The starting design was a 126-residue nanobody against a DUF4286 domain-containing protein from Bacteroidota, and modelling found no well-defined way for it to sit on that target. All structures and mutational effects described here came from computation, not from experiments.

Target sequence: MILYNVTTSLDPEIEEQWVSFMRDTHIPEVMATGFFIKSQLCRLLNEEDNGVTYAAQYYCVSLNQLEEYQEVAAPALREAVEKHFSGRYASFRTMLEIVE

Starting nanobody: EVQLVESGGGLVQPGGSLRLSCAASGFTFSDYYMSWVRQAPGKGLEWIGRIDEGGSTNYNPSLKSLVTISRDNSKNTLYLQMNSLRAEDTATYYCARLGFIRLPGRRRKFLGTSYWGQGTTVTVSS

A model of the two together, with the target as the first chain:
């Protein structure tokens, strides 16, 4: 099982709009691709710099499936976020293998 | 206008079975992959499975023994059969039209926005 983790740091002024977009539009679109079996949106509780940071987490059955997602669907889905929030966020992506 | 309307939700006892329906309109139903997705209260989305235009299915491995997806293209209807229901199966269940087509050489292309119904709620409780 692979955890695809997208950590996003936000301009605080867009937090509400970004969370609504993620919940109501973006995460549903990612899930509709069929590459991920589960998703969750988490807020980072460690606020060292008064930052606003979220982790969008997606579960994928294999690395091969995640690599296909990155190739065929991810560019369009990343562009959609950029069109809505250009200059107001930064994202960092990690691919984790679930060992338990 | 694309419309998907789920029905068949309700209260069911643990160990029970339930069949959900999704009525589709506003598009050529037989041309599209369809899927079921659920959301338990306070949880993220969980993908149940998909069915292609020819009736071939793919399931979430955790749910494969409990669910069956079928379609009736003559009635524009998608079905989800659920068996041996447990309290953790309490959720809102959504049907969705997928925005993918299959290309030669195992490629898929994202054609557009997926469409979702409003959901039907299933409560598993004694």
């Amino acid at each position: 099982m692979i955890l695809y983790n997208v950590t996003t740091s936000l301009d605080p002024e867009i937090e509400e709009q970004w969370v609504s977009f993620m919940r109501d539009t973006h995460i549903p679109e990612v899930m509709a691709t069929g590459f991920f079996i589960k998703s969750q949106l988490c807020r980072l509780l460690n606020e060292e710099d008064n930052g606003v940071t979220y982790a969008a987490q997606y579960y994928c059955v294999s690395l091969n499936q995640l690599e296909e997602y990155q190739e065929v669907a991810a560019p369009a889905l990343r562009e959609a976020v950029e069109k809505h929030f250009s200059g107001r966020y930064a994202s960092f992506r990690t691919m984790l293998e679930i060992v338990e | 206008e694309v419309q998907l309307v789920e029905s068949g939700g309700g209260l069911v006892q643990p160990g029970g079975s339930l069949r959900l329906s999704c009525a589709a309109s506003g598009f050529t139903f037989s041309d599209y992959y369809m899927s079921w997705v659920r959301q338990a209260p306070g949880k993220g989305l969980e993908w149940i499975g998909r069915i292609d235009e020819g009736g071939s299915t793919n399931y979430n491995p955790s749910l494969k023994s409990l669910v069956t997806i079928s379609r009736d293209n003559s009635k524009n209807t998608l079905y989800l059969q659920m068996n041996s229901l447990r309290a953790e199966d309490t959720a809102t269940y959504y049907c969705a039209r997928l925005g993918f087509i299959r290309l030669p050489g195992r490629r898929r292309k994202f054609l557009g926005t997926s469409y979702w119904g409003q959901g039907t709620t299933v409560t598993v409780s004694s």

Numbering runs sequentially along each chain, with no antibody scheme. Every mutation was in the nanobody, and each mutant was built on and compared with the reference, meaning the best design up to that point.

## Mutant 1: positions 100 and 113

Phe100Leu and Thr113His, both in CDR3, were together predicted to be deleterious. They exchanged an aromatic ring for a branched chain and a small hydroxyl side chain for an imidazole. Neither design could be placed reliably, so contacts offered no explanation.

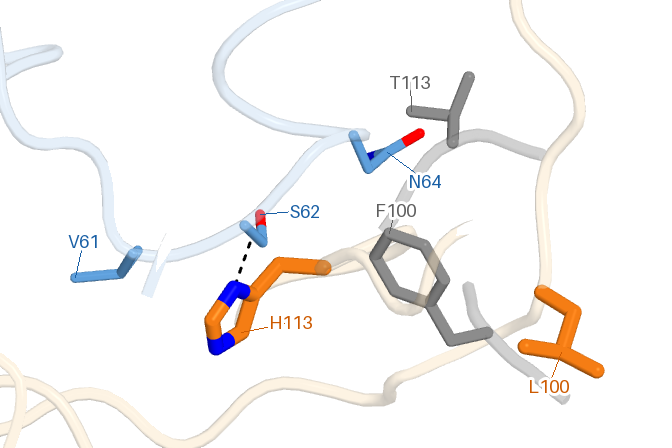
Thr113His and Phe100Leu, with the old binder overlaid on the new pose, old side chains in gray, new ones in orange and target Val61, Ser62 and Asn64 in blue. Here and below, any dashes link polar atoms that lie close in one sampled model; the text goes by what most predictions agree on, which may be fewer bonds.

## Mutant 2: positions 50, 106, 108 and 114

Arg50Pro in CDR2, with Arg106Lys, Arg108His and Ser114Gly in CDR3, was predicted to impair binding. Proline restricts the backbone and glycine loosens it, so the nanobody's shape may have suffered, but there was no dependable interface on which to check this.

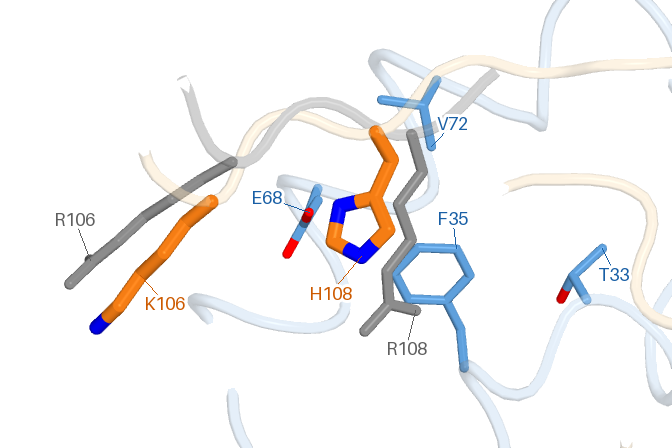
Arg108His and Arg106Lys with target Thr33, Phe35, Glu68 and Val72.

## Mutant 3: positions 98, 100, 108 and 114

A mutant carrying Leu98Gln, Phe100Ile, Arg108Tyr and Ser114Lys was predicted to bind more weakly. These CDR3 changes made position 98 polar and relocated a positive charge. The binding mode stayed uncertain, as did the cause.

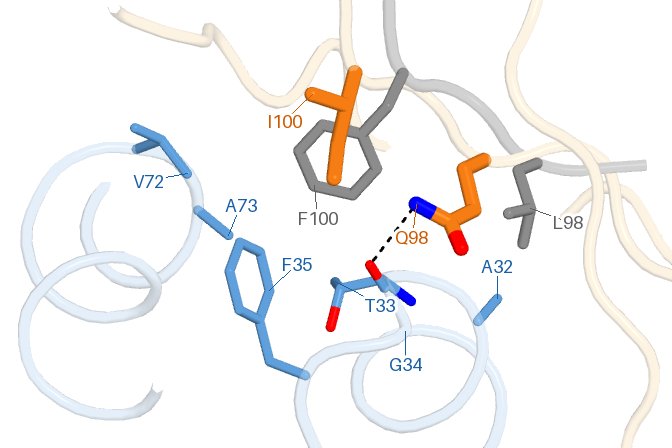
Phe100Ile and Leu98Gln with target Ala32 to Phe35, Val72 and Ala73.

## Mutant 4: positions 50 and 114

The pairing of Arg50Lys and Ser114Val was predicted to be deleterious. Lysine kept the CDR2 charge without arginine's branched hydrogen-bonding group, while valine removed a CDR3 hydroxyl. No trustworthy contacts showed which mattered.

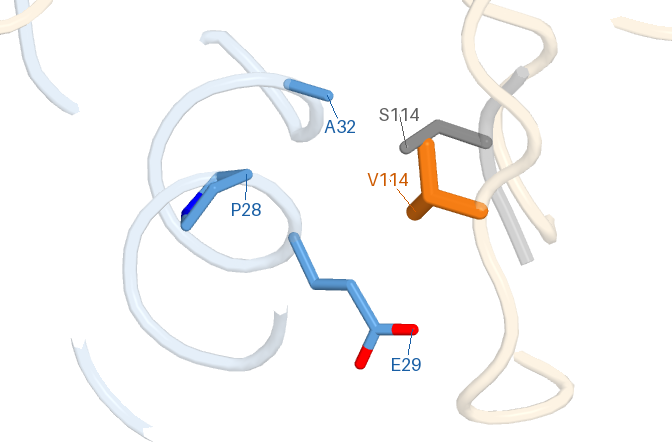
Ser114Val with target Pro28, Glu29 and Ala32.

## Mutant 5: positions 50 and 108

With Arg50Tyr and Arg108Met, the nanobody was predicted to bind more weakly. Losing two positive charges could have reduced attraction to this acidic target, although that was only a guess while the orientation remained unresolved.

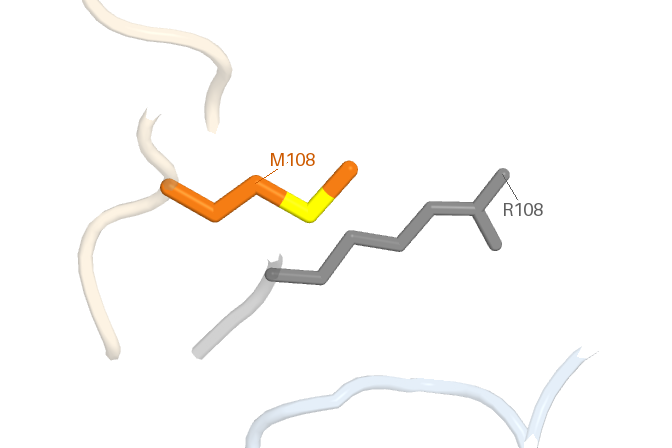
Arg108Met, with the old binder overlaid on the new pose and no target residue near enough to draw.

## Mutant 6: positions 98 and 114

Leu98Met and Ser114Met were predicted to impair binding. Placing flexible, hydrophobic side chains at both ends of CDR3 did not settle the nanobody on the target, and the loss went unexplained.

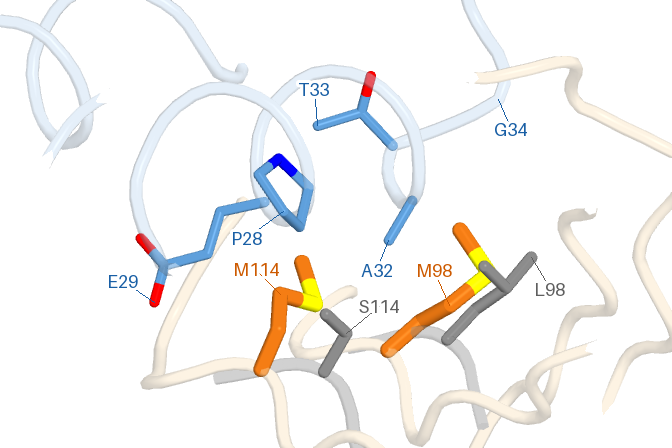
Ser114Met and Leu98Met with target Pro28, Glu29, Ala32, Thr33 and Gly34.

## Mutant 7: positions 100 and 114

Combining Phe100Leu with Ser114Trp was predicted to be deleterious. Aromatic bulk moved toward the end of CDR3 without producing a credible complex. Both mutants containing Phe100Leu had fared worse, but neither tested it alone.

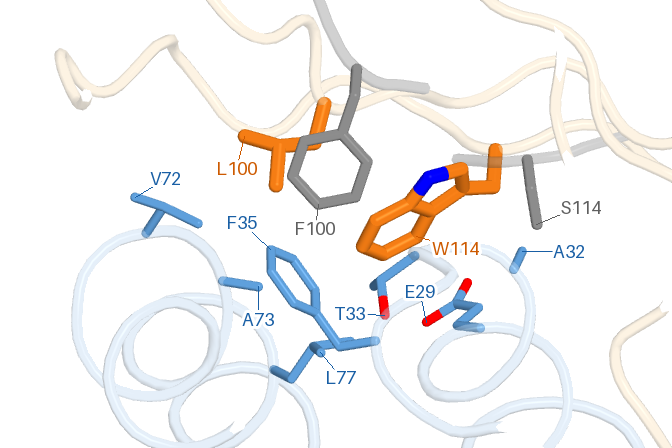
Ser114Trp and Phe100Leu with target residues including Glu29, Ala32, Phe35 and Val72.

## Mutant 8: positions 50, 100, 113 and 114

Arg50His, Phe100Asn, Thr113Arg and Ser114Leu were jointly predicted to impair binding. Charge and hydrophobicity were both redistributed, and the placement was too uncertain to tie the result to any contact.

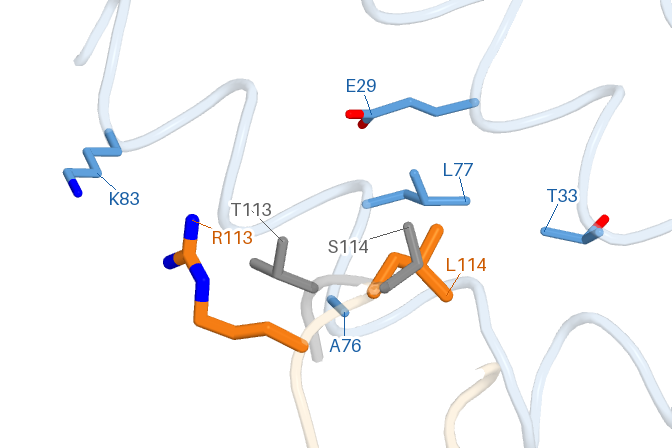
Ser114Leu and Thr113Arg with target Glu29, Thr33, Ala76, Leu77 and Lys83, the old binder overlaid on the new pose.

## Mutant 9: positions 100 and 114

Phe100Met with Ser114Ala was predicted to be neutral. This mutant did take up a definable position, but Met100 only grazed target Thr33, and Ala114 just reached target Glu29 and Ala32. Such light contacts presumably added little, and the starting design remained the reference.

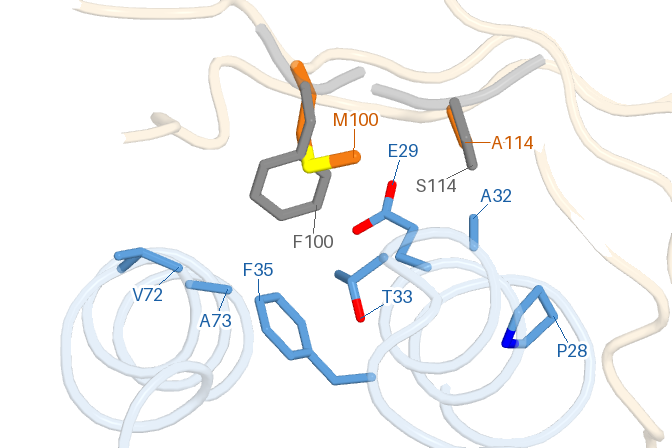
Phe100Met and Ser114Ala with target residues including Glu29, Ala32 and Thr33.

## Mutant 10: positions 103 and 110

The CDR3 mutations Leu103Pro and Phe110Tyr were predicted to improve binding. Unlike the starting design, this one had a defined binding mode. Tyr110, with its added hydroxyl, brushed target Val72 and Ala73, while Pro103 made no consistent contact.

These contacts hardly accounted for the gain. One possibility was that a second proline beside the nanobody's Pro104 stiffened the long loop in a useful shape. Both mutations were carried forward in the new reference.

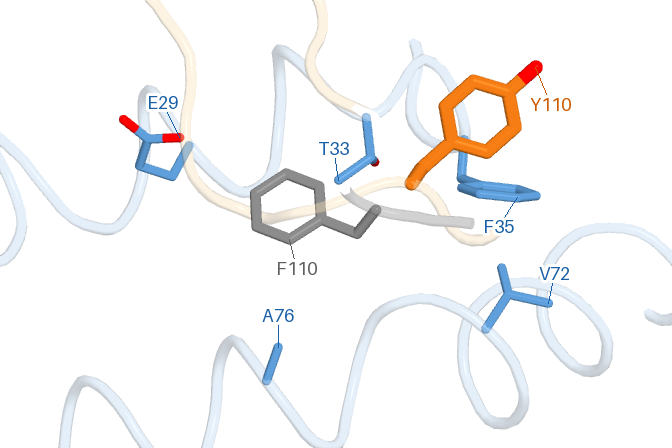
Phe110Tyr with target Glu29, Thr33, Phe35, Val72 and Ala76.

## Mutant 11: positions 98 and 110

Introducing Leu98Tyr and Tyr110Leu was predicted to be deleterious. In the reference, Leu98 rested against target Ala32 and Tyr110 skimmed target Val72 and Ala73, whereas the mutant could no longer be placed reliably. Tyrosine may have been too bulky at 98, or the ring at 110 may have been needed.

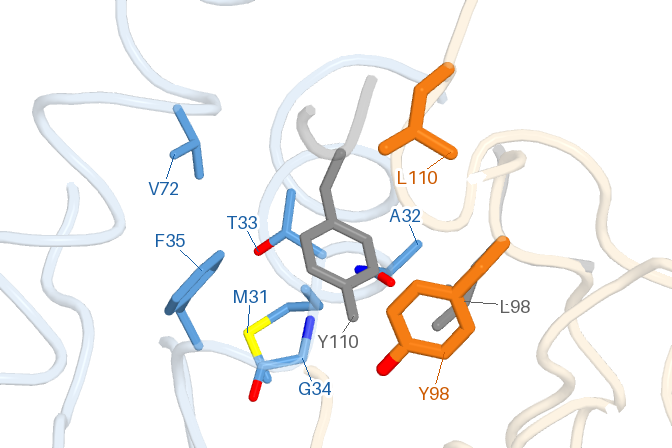
Tyr110Leu and Leu98Tyr overlaid on the earlier pose, with target Met31 to Phe35 and Val72.

## Mutant 12: positions 109 and 112

After Lys109Met and Gly112Glu in CDR3, the nanobody was predicted to bind far more weakly. Lys109 had made glancing contact with target Val72, as had Gly112 with target Glu29, and the defined binding mode was now lost. Putting a carboxylate near Glu29 while removing a positive charge plausibly caused repulsion.

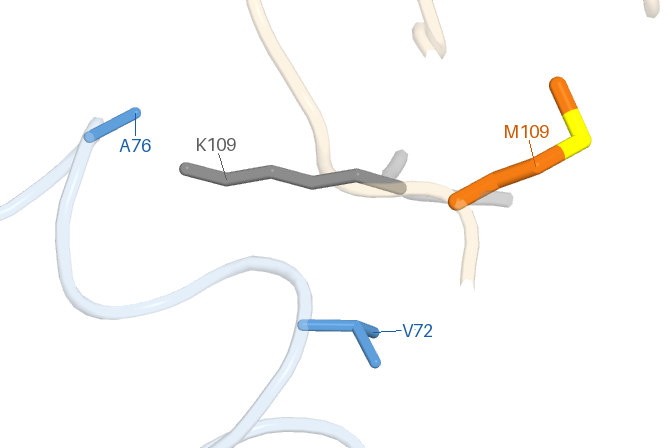
Lys109Met with target Val72 and Ala76.

## Mutant 13: positions 29, 33, 52 and 112

Phe29Ile and Tyr33Leu in CDR1, Asp52Thr in CDR2 and Gly112Phe in CDR3 were together predicted to be strongly beneficial. The first three positions had no persistent target contact before or after. Where glycine had only grazed target Glu29, however, Phe112 lay against target Glu29, Ala76, Leu77 and Ala80. Alanines leave room on a helical surface for a large ring, and leucine and the methylenes of glutamate offer it nonpolar contact.

The nanobody also shifted. Its Ser35 and Arg50 gained hydrogen bonds to the backbone of target Ala32 and Thr33, respectively, and its Leu98 reached Thr33. In exchange, its Ser114 lost hydrogen bonding to target Glu29, and its Trp116 left target Ala32. Phe112 was a plausible contributor, but was never isolated from the other mutations. All four entered the reference.

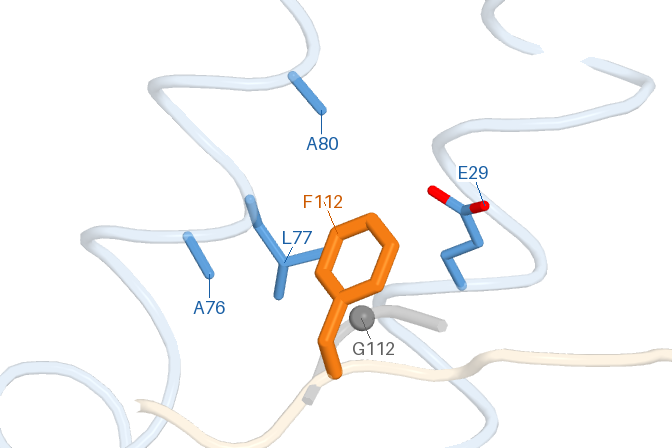
Gly112Phe with target Glu29, Ala76, Leu77 and Ala80.

## Mutant 14: positions 50 and 101

Arg50Ile and Ile101Pro were predicted to impair binding severely. Arg50 had hydrogen-bonded to the backbone of target Thr33, and Ile101 in CDR3 had leaned on target Ala76, but the mutant had no clear orientation. Isoleucine's side chain cannot donate that bond, and proline may have distorted the loop, so either could have been responsible.

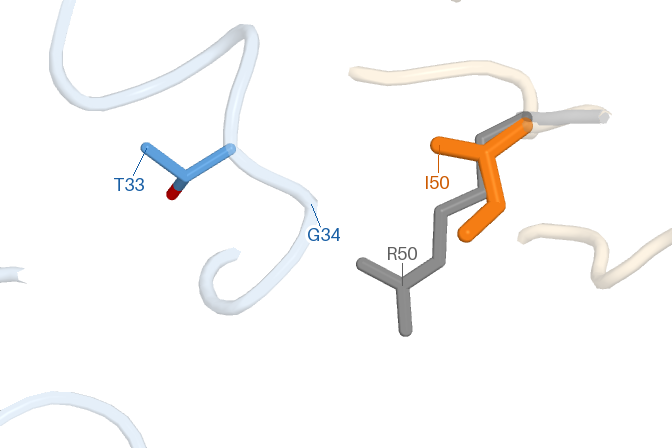
Arg50Ile overlaid on the earlier pose, with target Thr33 and Gly34.

## Mutant 15: positions 107 and 114

With Arg107Lys and Ser114Thr, the nanobody was predicted to bind more tightly. Neither CDR3 position held a steady target contact in either design. Elsewhere, framework Trp116 returned to target Ala32, while the nanobody's Leu111 lost contact with target Thr33. The benefit of these conservative changes therefore seemed indirect, perhaps arising from an adjustment at the base of the loop. This mutant became the reference.

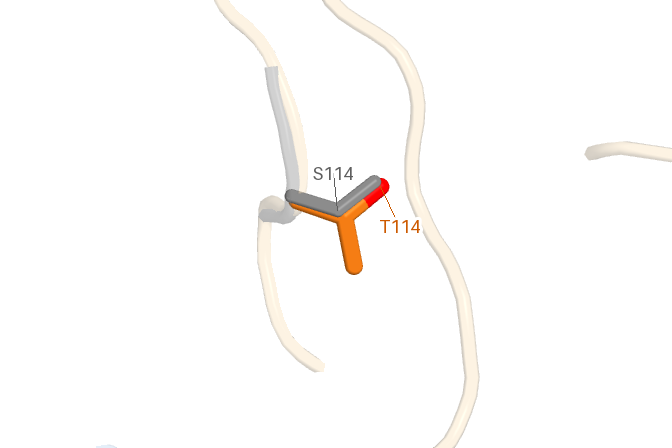
Ser114Thr, with no target residue within drawing range.

## Mutant 16: positions 98, 110, 111 and 113

The CDR3 set Leu98Ile, Tyr110Leu, Leu111Tyr and Thr113Ser was predicted to be strongly deleterious. Ile98 kept target Ala32 but lost Thr33, and Leu110 kept target Val72 but lost Pro75. Thr113 had hydrogen-bonded to the backbone of target Glu29 and nestled against Glu29 and Ala32, yet serine held none of this, suggesting that threonine's methyl helped seat its hydroxyl.

Tyr111 preserved leucine's main-chain hydrogen bond with target Val72 and its contact with Ala73, trading packing on Val72 for target Thr33, Ala76 and Leu77. The nanobody's Phe100 also gained target Val72, but its Ser35 and Val37 lost packing on target Ala32, and its Ile101 left target Ala76. The scattered losses apparently outweighed the gains, and the mutations were not kept.

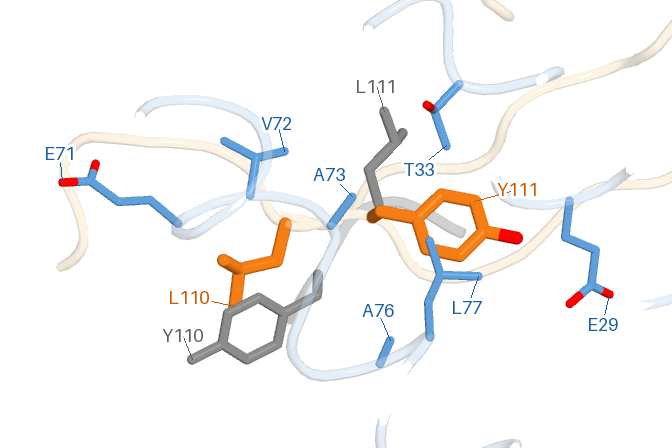
Leu111Tyr and Tyr110Leu with target residues including Thr33, Val72, Ala73, Ala76 and Leu77.

## The resulting design

The best design overall was mutant 15, predicted to bind far more tightly than the start and with a confidently modelled interface. It carried Phe29Ile, Tyr33Leu, Asp52Thr, Leu103Pro, Arg107Lys, Phe110Tyr, Gly112Phe and Ser114Thr.

Final nanobody: EVQLVESGGGLVQPGGSLRLSCAASGFTISDYLMSWVRQAPGKGLEWIGRITEGGSTNYNPSLKSLVTISRDNSKNTLYLQMNSLRAEDTATYYCARLGFIRPPGRKRKYLFTTYWGQGTTVTVSS

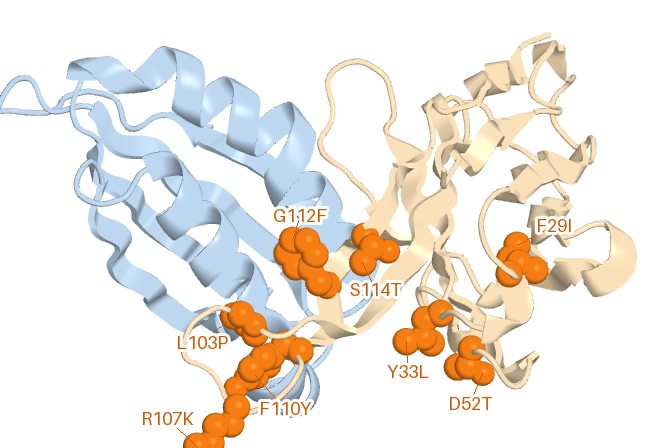
The final complex, with the target pale blue, the nanobody pale orange and side chains that differ from the start as orange spheres.

The predictions favored a largely hydrophobic CDR3 face along the target helix from Val72 to Ala80. That meant an aromatic ring at 112 bridging to target Glu29, leucine at 111 with its backbone bonded to target Val72, and tyrosine at 110 reaching target Pro75. The nanobody's Ile101, Pro103 and Pro104 covered target Ala76 and Glu79.

They also favored a close fit around target Ala32, supplied by the nanobody's nonpolar Val37, Leu98 and Trp116, with the small polar Ser35 and Thr113 hydrogen-bonding to the target backbone. Framework Leu45 and Trp47, which were never varied, added packing and main-chain bonds to the target strand at Ser39 and Ile37.

Although mutations were only tested in groups, the predictions argued against an acidic residue at 112, proline at 101, leucine at 110, and replacing Leu98 or Thr113. They likewise favored keeping Arg50, since every mutant lacking it fared worse, even though it was not among the main contacts of the final interface.